Redesigning a minibinder for a guanylate cyclase domain-containing protein

The starting design is a 93-residue helical minibinder that lays its third helix across its target, a guanylate cyclase domain-containing protein from Flavobacteriaceae. All structures and binding changes here are computed rather than measured, reflecting how a structure prediction model judges each variant's interface.

Target: MNIPVKSSNKGFSLTMYEYRICCFIDILGFKNHIDSTIGSHGKDVPDKILDIKDIINLSRKILKEPKSIVKSKIVTQFSDSIVISFKMQEESGVFYALIDLLHIALEFAHRGYLTRGGISVGKLVHTRKHVFGPALNEAYKLEKDFAQFPRIILNADILEIAKSFPLRINSSDDEMESVMNCLAQDEDGYYYIDYIEQAVHELNDHNYDLIPYLNSLKNIIVDGLKNDDPRVVSKFEWLKSKYNIYVQKILRNISGWKHIDGDEELLLEFKMLKLI

Starting design: MNLPEEVKFLMERQGLEFDEETEKNLKKVFKEEPKAKHKVQYAVHRFLLDTEDVEDEEKISKLAKKALKDIKKALERFGGPDAKPIIEILKKL

Here is the predicted structure of the unmutated complex.
């Protein structure tokens, strides 16, 4: 790092790391999605190309809405990869990031695309032009080596940050309730964004959007289980397990489902849900 | 301070009543309807940021009214049946 002889600038922010939360997310099997955009004889498949453009545009809309709540938030997108970061001391920053990622995972899954990712905290350079540092390396490693399944994972250190930097009017307990409502804990101890069960709370119309969403998940699972590669199948077996647990909960509690408000046709649709 | 108390201060600032029953209903909405809670928190957080450096009482009152309109919309859309009494009070805004 060289300081110009004539420079008196305070550019230490460009030459020093900041401590940031770093989220790295990509689309599971994106190469295969790209391969599907080329049909027999090498011809373009316009509908598939448009689907991919629409997914990328949707993620940009979710992440770049004109909201100044998380003032230090920076987003970098290339191909199917998304890097989101913000200073770790942002009030409710972790919570707002989890909500954004839950919406991405939900909206992608509804359209046939699964996501995988990792969330880290550490030293990072993130500007409009650059992203690099130990936090990105760790988020990438979480996604590449530890996610294993179509899930966005984080460790307890992220939860400690969320607890330490609540919205100024929230107690740490209230903040953590909101954070944990976005998450589930898996058998390997990782927390992950629960786009299966907790996604129901983020649907626009909880009662009428849930079954179409569950059907989208079911189609992804059934198609994925047809794969010849056991490593690919294991990812969809994981998703099948989560889907079936949630459907069983719905079926066991159907008469007490507070969001089905006297609509007997909708109630019959819920009763007809089946395990995979 | 907590999210129901901040909503209370916003409502009382605009001349609206906020009693123990209103607080009970709002807390129940927040427990049972996480999306409503998230939207209400967002509106409150926006208000706190937008007023941080503002001393003009007329501008603060305008921002408070905007926050309450957003809160009313969130409760109407996502608040469930326990939000109905609160919505009726907010209609007076």
């Amino acid at each position: 790092m060289n300081i110009p002889v004539k420079s008196s600038n305070k550019g230490f922010s460009l030459t020093m790391y900041e401590y940031r939360i770093c989220c790295f997310i990509d689309i599971l099997g994106f190469k295969n999605h790209i391969d599907s955009t080329i049909g027999s004889h090498g011809k373009d498949v316009p509908d598939k190309i448009l689907d991919i453009k629409d997914i990328i545009n949707l993620s940009r809309k979710i992440l770049k809405e004109p909201k100044s709540i998380v003032k230090s938030k920076i987003v970098t997108q290339f191909s199917d990869s998304i890097v989101i970061s913000f200073k770790m001391q942002e009030e409710s920053g972790v919570f707002y990031a989890l909500i954004d990622l839950l919406h991405i995972a939900l909206e992608f899954a509804h359209r046939g695309y699964l996501t995988r990712g990792g969330i880290s905290v550490g030293k990072l350079v993130h500007t409009r032009k650059h992203v690099f540092g130990p936090a990105l390396n760790e988020a990438y490693k979480l996604e590449k080596d530890f996610a294993q399944f179509p899930r966005i994972i984080l460790n307890a250190d992220i939860l400690e940050i969320a607890k330490s930097f609540p919205l100024r009017i929230n107690s740490s307990d209230d903040e953590m309730e909101s954070v944990m409502n976005c998450l589930a804990q898996d058998e390997d101890g990782y927390y992950y964004i629960d786009y299966i069960e907790q996604a129901v709370h983020e649907l626009n119309d909880h009662n009428y959007d849930l079954i179409p969403y569950l059907n989208s998940l079911k189609n992804i699972i059934v198609d994925g289980l047809k794969n010849d590669d056991p490593r690919v199948v294991s990812k969809f077996e994981w998703l099948k397990s989560k889907y079936n647990i949630y459907v069983q909960k719905i079926l066991r509690n159907i008469s007490g489902w507070k969001h089905i408000d006297g609509d007997e046709e909708l109630l019959l649709e819920f009763k007809m849900l089946k395990l995979i | 301070m907590n999210l129901p108390e901040e909503v209370k201060f916003l409502m009382e600032r605009q001349g609206l009543e906020f009693d123990e029953e209103t607080e009970k209903n709002l807390k129940k909405v927040f427990k049972e309807e996480p999306k409503a809670k998230h939207k209400v928190q967002y509106a409150v957080h926006r208000f706190l940021l937008d007023t941080e450096d503002v001393e003009d009482e007329e501008k603060i009152s305008k921002l408070a009214k905007k926050a309450l309109k957003d809160i009313k919309k969130a409760l109407e859309r996502f608040g469930g049946p326990d939000a109905k009494p609160i919505i009726e009070i907010l209609k007076k805004l």

Along that helix, the binder's H38 rests against target F95 and I99, Q41 hydrogen-bonds to target S92, Y96 and N170, and binder Y42, H45, R46 and L49 gather around target I69. Every substitution below is in the binder, and each step starts from, and is compared with, the best design so far.

The first step, K35Y, replaces a lysine that lies against target H201 and E202 and hydrogen-bonds to the E202 backbone. Predicted binding is much weaker. Tyrosine keeps both neighbors but loses the hydrogen bond, suggesting that packing alone is not enough here.

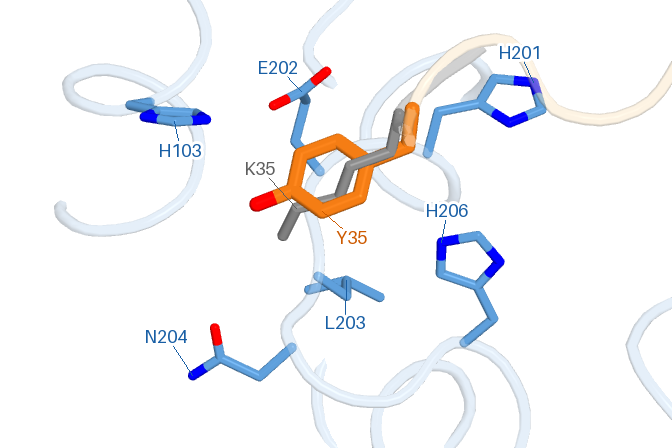
K35Y near target H201, E202 and N204, with the old side chain gray, the new one orange and target residues blue. Throughout, dashed lines are the polar contacts of just the one model drawn; the description keeps to bonds found in a majority of the models.

E33D/K37M changes a loop glutamate that grazes target K258 and H259, and a lysine salt-bridged to target E177. The pair is predicted to destabilize the complex greatly. D33 brushes target H206, and M37 only skims target S178. The lost charge pair is a plausible cause, though neither substitution is tested alone.

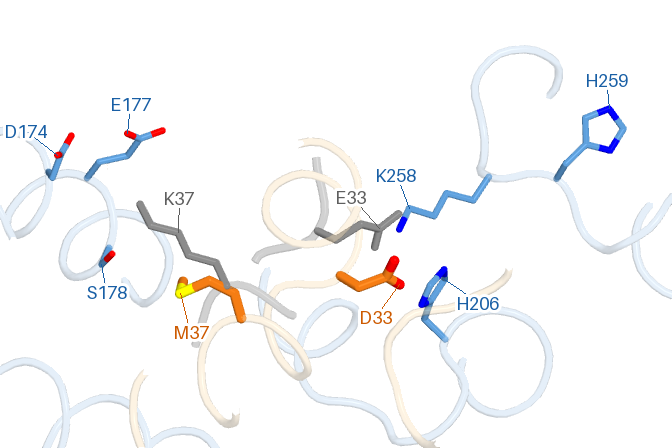
E33D/K37M with target E177, S178, H206 and K258.

Next comes N2P/E33K/L48S/E52Q. L48 leans on target R168, while the others make glancing contacts with the target: N2 with I169, E33 with K258 and H259, and E52 with K71 and R168. Predicted binding is far weaker, and the model cannot place the binder reliably. Removing both packing and negative charge beside R168 may contribute.

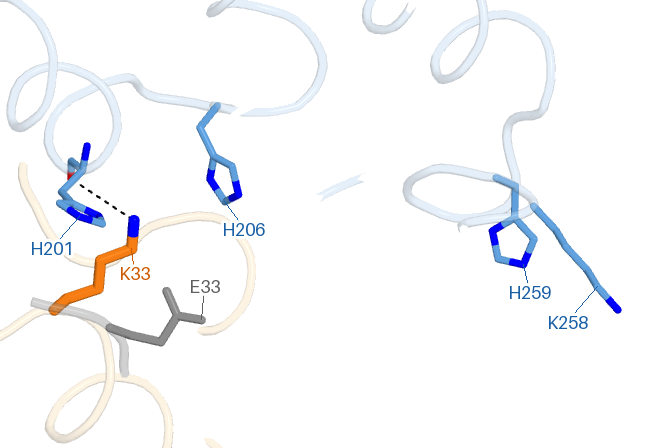
E33K with target H206, K258 and H259.

L49A trims a leucine resting on target I69. This is predicted to destabilize the complex severely, leaving the binder's position uncertain. Alanine is probably too short to reach the target loop.

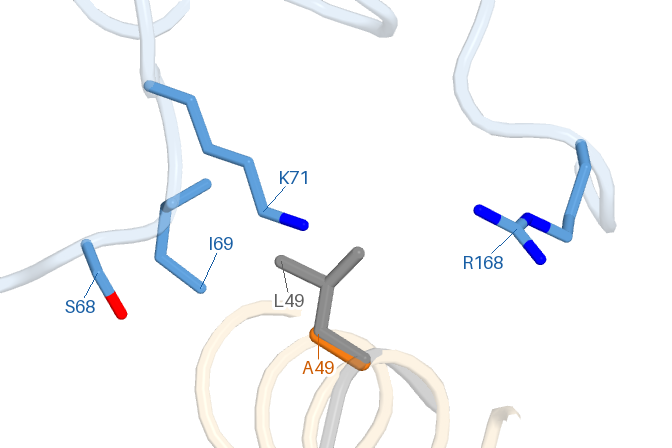
L49A, overlaid on the earlier design's pose, with target S68, I69, K71 and R168.

In H45R/E52D, the histidine sits among target I69, E91, Y96 and L167 and hydrogen-bonds to Y96, while E52 skirts target K71 and R168. Much weaker predicted binding follows, with no dependable docking. A long, charged arginine may fit poorly where a compact ring sat, but the shortened acid could also matter.

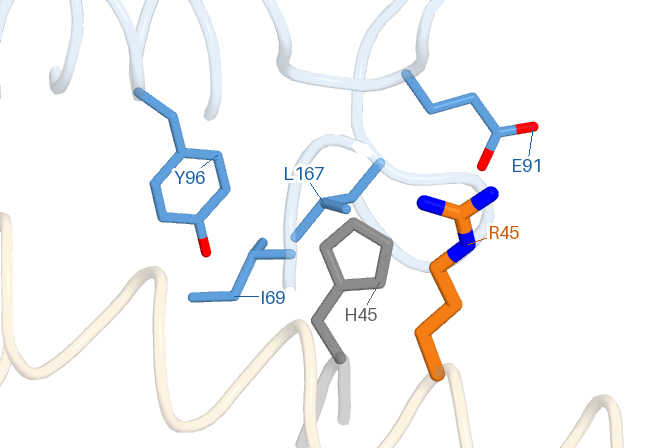
H45R among target I69, E91, Y96 and L167.

H38Q/Y42E/R46L/L49N rewrites much of the helix face. H38 contacts target F95, I99 and E202. The other three touch target I69, with Y42 also meeting target Y96 and R46 hydrogen-bonding to target S68. The complex is predicted to be far less stable. No trustworthy arrangement emerges, and the loss cannot be traced to one substitution.

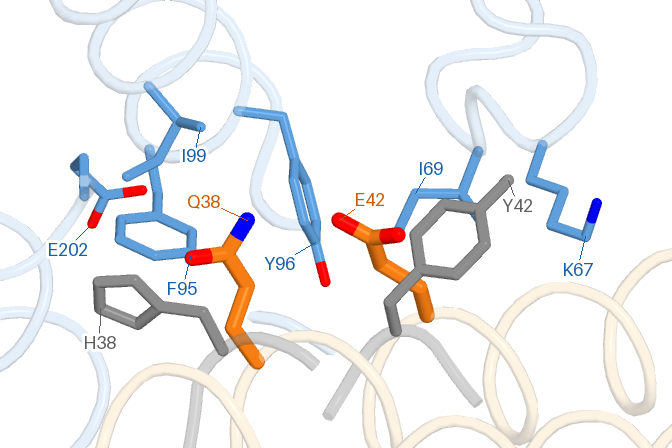
H38Q/Y42E with target I69, F95, Y96, I99 and E202.

E52T alters only the loop glutamate at the fringe of target K71 and R168. Predicted binding weakens sharply. Threonine stays loosely near R168. Elsewhere, binder H45 loses its packing against target E91 and Y96, while V44 and R46 pick up target I169 and K67, respectively. A glutamate beside two basic residues may help hold the helix in position.

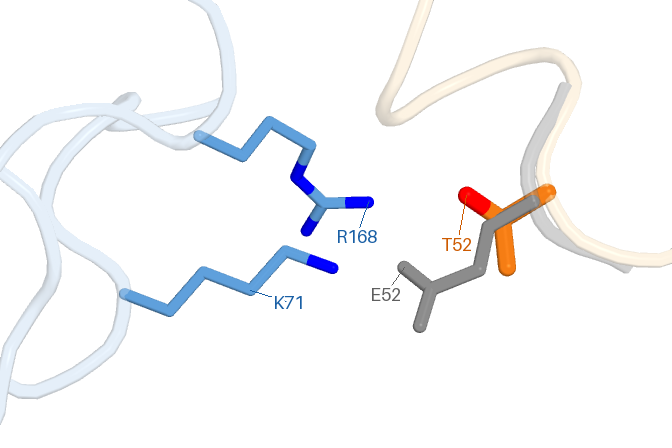
E52T beside target K71 and R168.

E33Q/L63A neutralizes the glutamate grazing target K258 and H259 and shortens a fourth-helix leucine with no lasting target contact. This is predicted to stabilize the complex, and both substitutions are carried forward. Q33 lightly touches target H206, A63 forms no lasting contact, and binder K35 stops leaning on target H201. These contacts do not explain the gain.

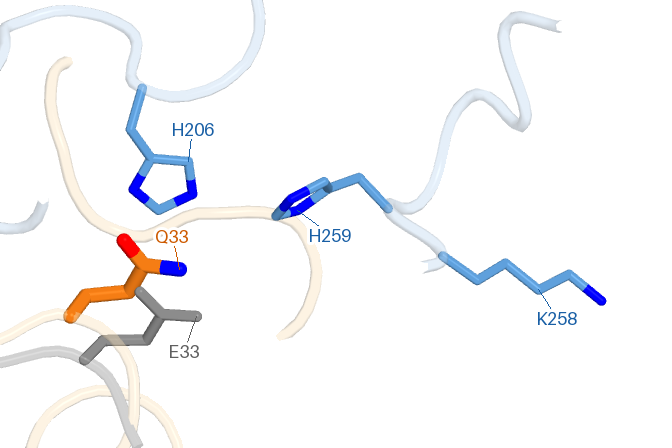
E33Q with target H206, K258 and H259.

V44F enlarges a valine that just reaches target I169. Predicted binding becomes much weaker, and the binder has no clear placement. The ring probably needs more room than this spot offers.

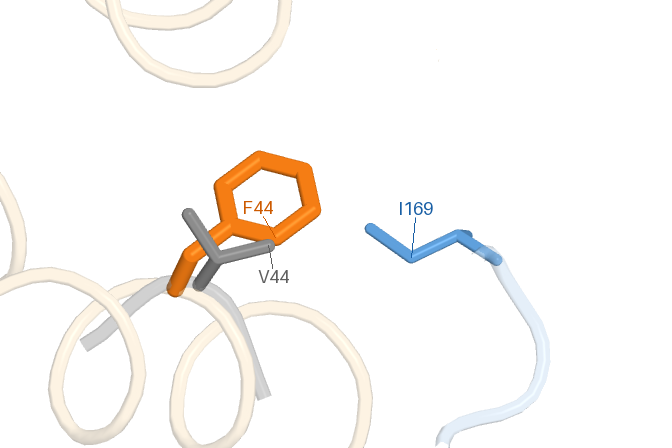
V44F beside target I169.

N2E/R77K changes two peripheral residues, N2 near target I169 and D174, and R77 near target N204. Together they are predicted to destabilize the complex greatly, with no reliable bound structure. Repulsion between the new glutamate and D174 is possible, but such faint contacts explain little.

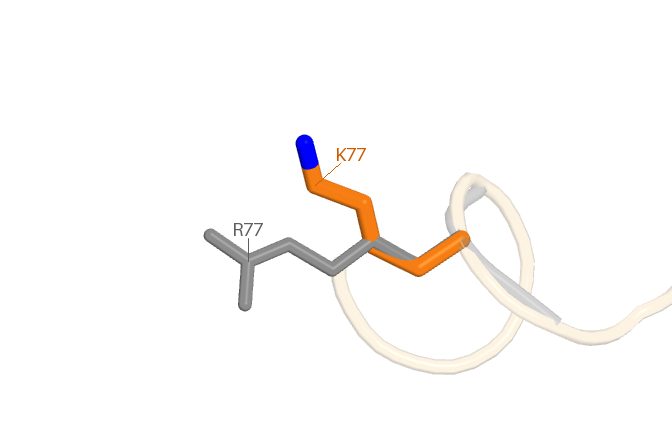
R77K, overlaid on the earlier design's pose, with no target residue close enough to draw.

In M1L/E6L/R46I/F78N, M1 brushes target I169, E6 lies against it, R46 rests on target I69, and F78 meets target N204. The result is far weaker predicted binding. Both leucines preserve the old contacts, but I46 loses hold of the target and N78 only skims target L203 and N204. Hydrogen bonds from binder Q41 to target S92 and binder H45 to target Y96 also disappear. Shorter side chains at 46 and 78 may loosen the whole interface.

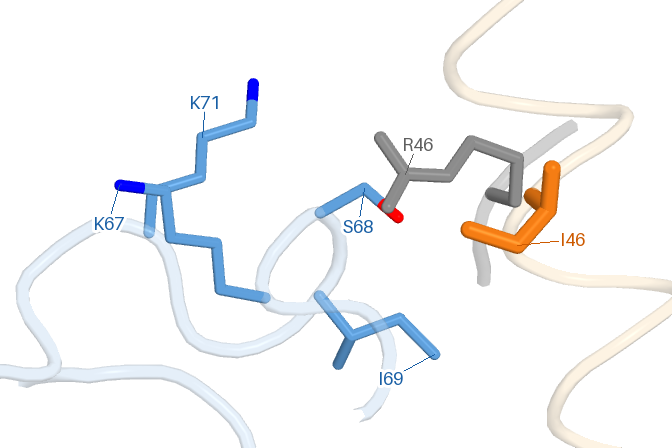
R46I with target K67, S68 and I69.

V44W/K66A replaces the valine bordering target I169 and a lysine with no persistent target contact. The complex's predicted stability falls steeply, and the model cannot settle the binder. As with V44F, crowding at 44 seems likely, although K66A is not tested separately.

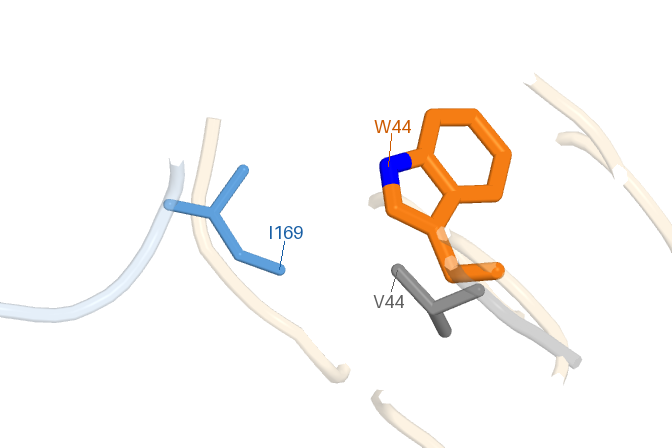
V44W beside target I169.

R46E reverses the charge of a residue lying on target I69. Predicted binding is weaker. Glutamate still touches I69, binder Y42 gains a hydrogen bond to that residue's backbone, and V44 settles against target I169. However, binder Q41 loses its bond to target S92, and H45 its packing with target E91 and Y96. The central losses seem to outweigh the gains.

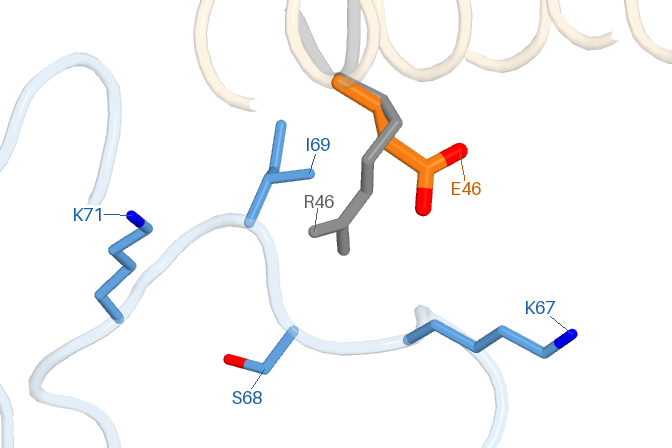
R46E with target K67, S68, I69 and K71.

K35Q/H45Y/L49I/F78I changes four interface residues. K35 hydrogen-bonds to target N204 and the E202 backbone, and H45 nestles among target I69, E91, Y96 and L167. L49 and F78 lie against target I69 and N204, respectively. The combination is predicted to destabilize the complex heavily, and where the binder sits becomes unclear. A larger ring at 45 may crowd its neighbors, but any of the four could be responsible.

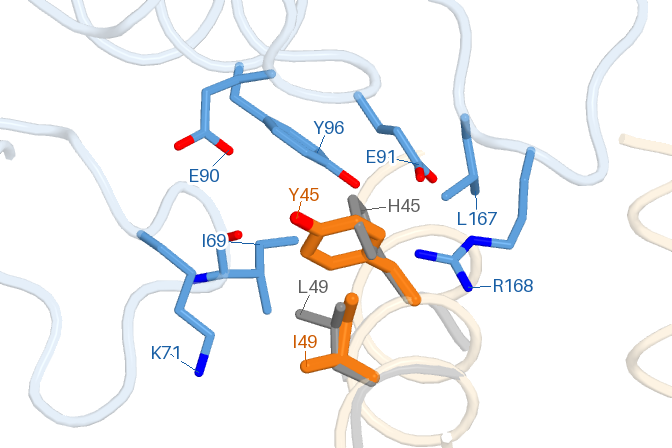
H45Y/L49I, overlaid on the earlier design's pose, with target I69, E91, Y96, L167 and R168.

Y42K swaps a tyrosine on target I69 for lysine. Predicted binding is stronger, making this the best design so far. K42 lies along target I69 and Y96 and forms a salt bridge with target E65. Lysine probably suits the site because its carbon chain covers nonpolar surface while its charged tip reaches the acid.

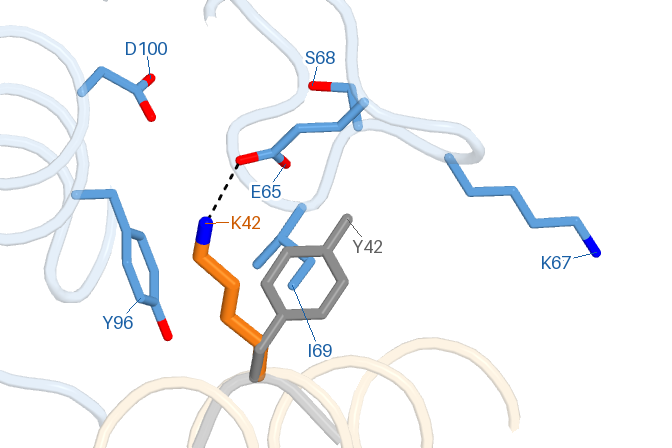
Y42K with target E65, I69, Y96 and D100.

L49N/D53N/K59E/I87V replaces the leucine on target I69, along with three residues that make no sustained contact with the target. The set is predicted to stabilize the complex, and all four are kept. N49 hydrogen-bonds to target R168 and the S68 backbone and rests against target K71, while binder H38 gains packing with target E202. The new polar links are the likeliest reason, though no variant isolates them. L49N was also in the poorly performing H38Q/Y42E/R46L/L49N, so a group's outcome need not describe each member.

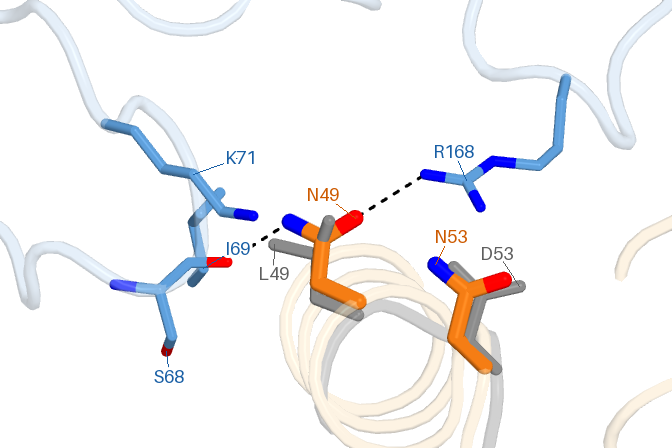
L49N/D53N with target S68, I69, K71 and R168.

E6Q/D50E alters a first-helix glutamate lying against target I169 and a third-helix aspartate grazing target S68. Predicted binding is essentially unchanged, and neither substitution is carried forward. Both new residues keep the old contacts, although binder R46 loses its hydrogen bond to target S68. The contact with nonpolar I169 probably does not need a charge.

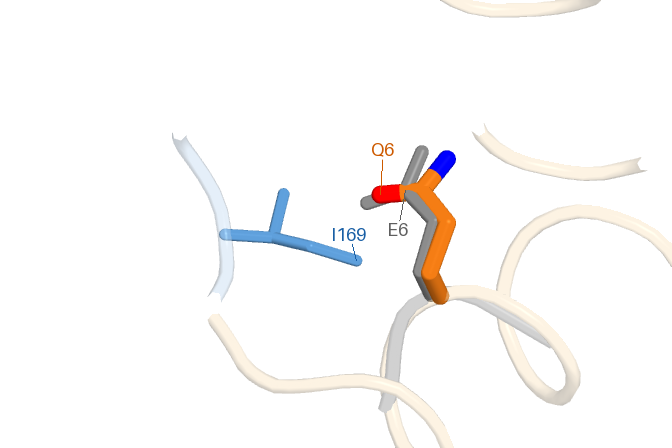
E6Q beside target I169.

The best design overall carries E33Q/Y42K/L49N/D53N/K59E/L63A/I87V. Its predicted binding is far stronger than the starting design's, and its interface is modelled with confidence.

Final design: MNLPEEVKFLMERQGLEFDEETEKNLKKVFKEQPKAKHKVQKAVHRFLNDTENVEDEEEISKAAKKALKDIKKALERFGGPDAKPIVEILKKL

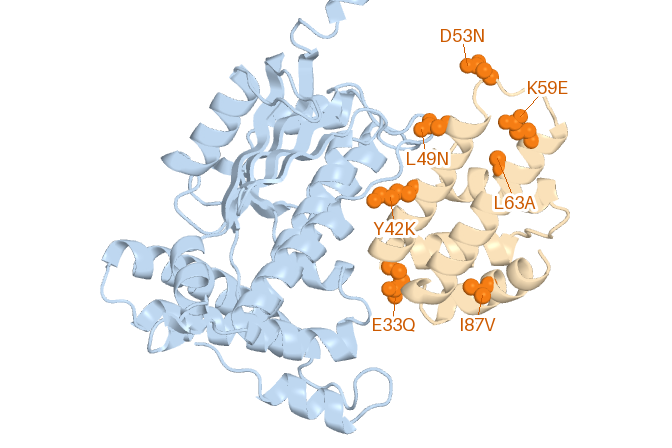
The whole final complex, with the target pale blue, the binder pale orange and side chains that differ from the start as orange spheres.

Against this target, the predictions favor a helix anchored by H38, Q41 and H45. The two histidines combine compact rings with hydrogen bonds to target E202 and Y96, while the glutamine's amide links target S92, Y96 and N170. Long, basic side chains are preferred at 42 and 46, where they cover target I69, although the K42 salt bridge to target E65 is not among the final contacts. At one end of the helix, a lysine at 35 hydrogen-bonds to target E202 and N204, flanked by packing from binder P34 and F78. At the other, a nonpolar L48, a polar N49 and an acidic E52 surround target R168, with E52 forming a salt bridge.

The predictions argue against aromatic rings at 35 and 44, an acid at 46, alanine at 49 and giving up the glutamate at 52. Replacing K37, H38, H45, L48 or F78 also looks risky, though that evidence comes only from combined substitutions.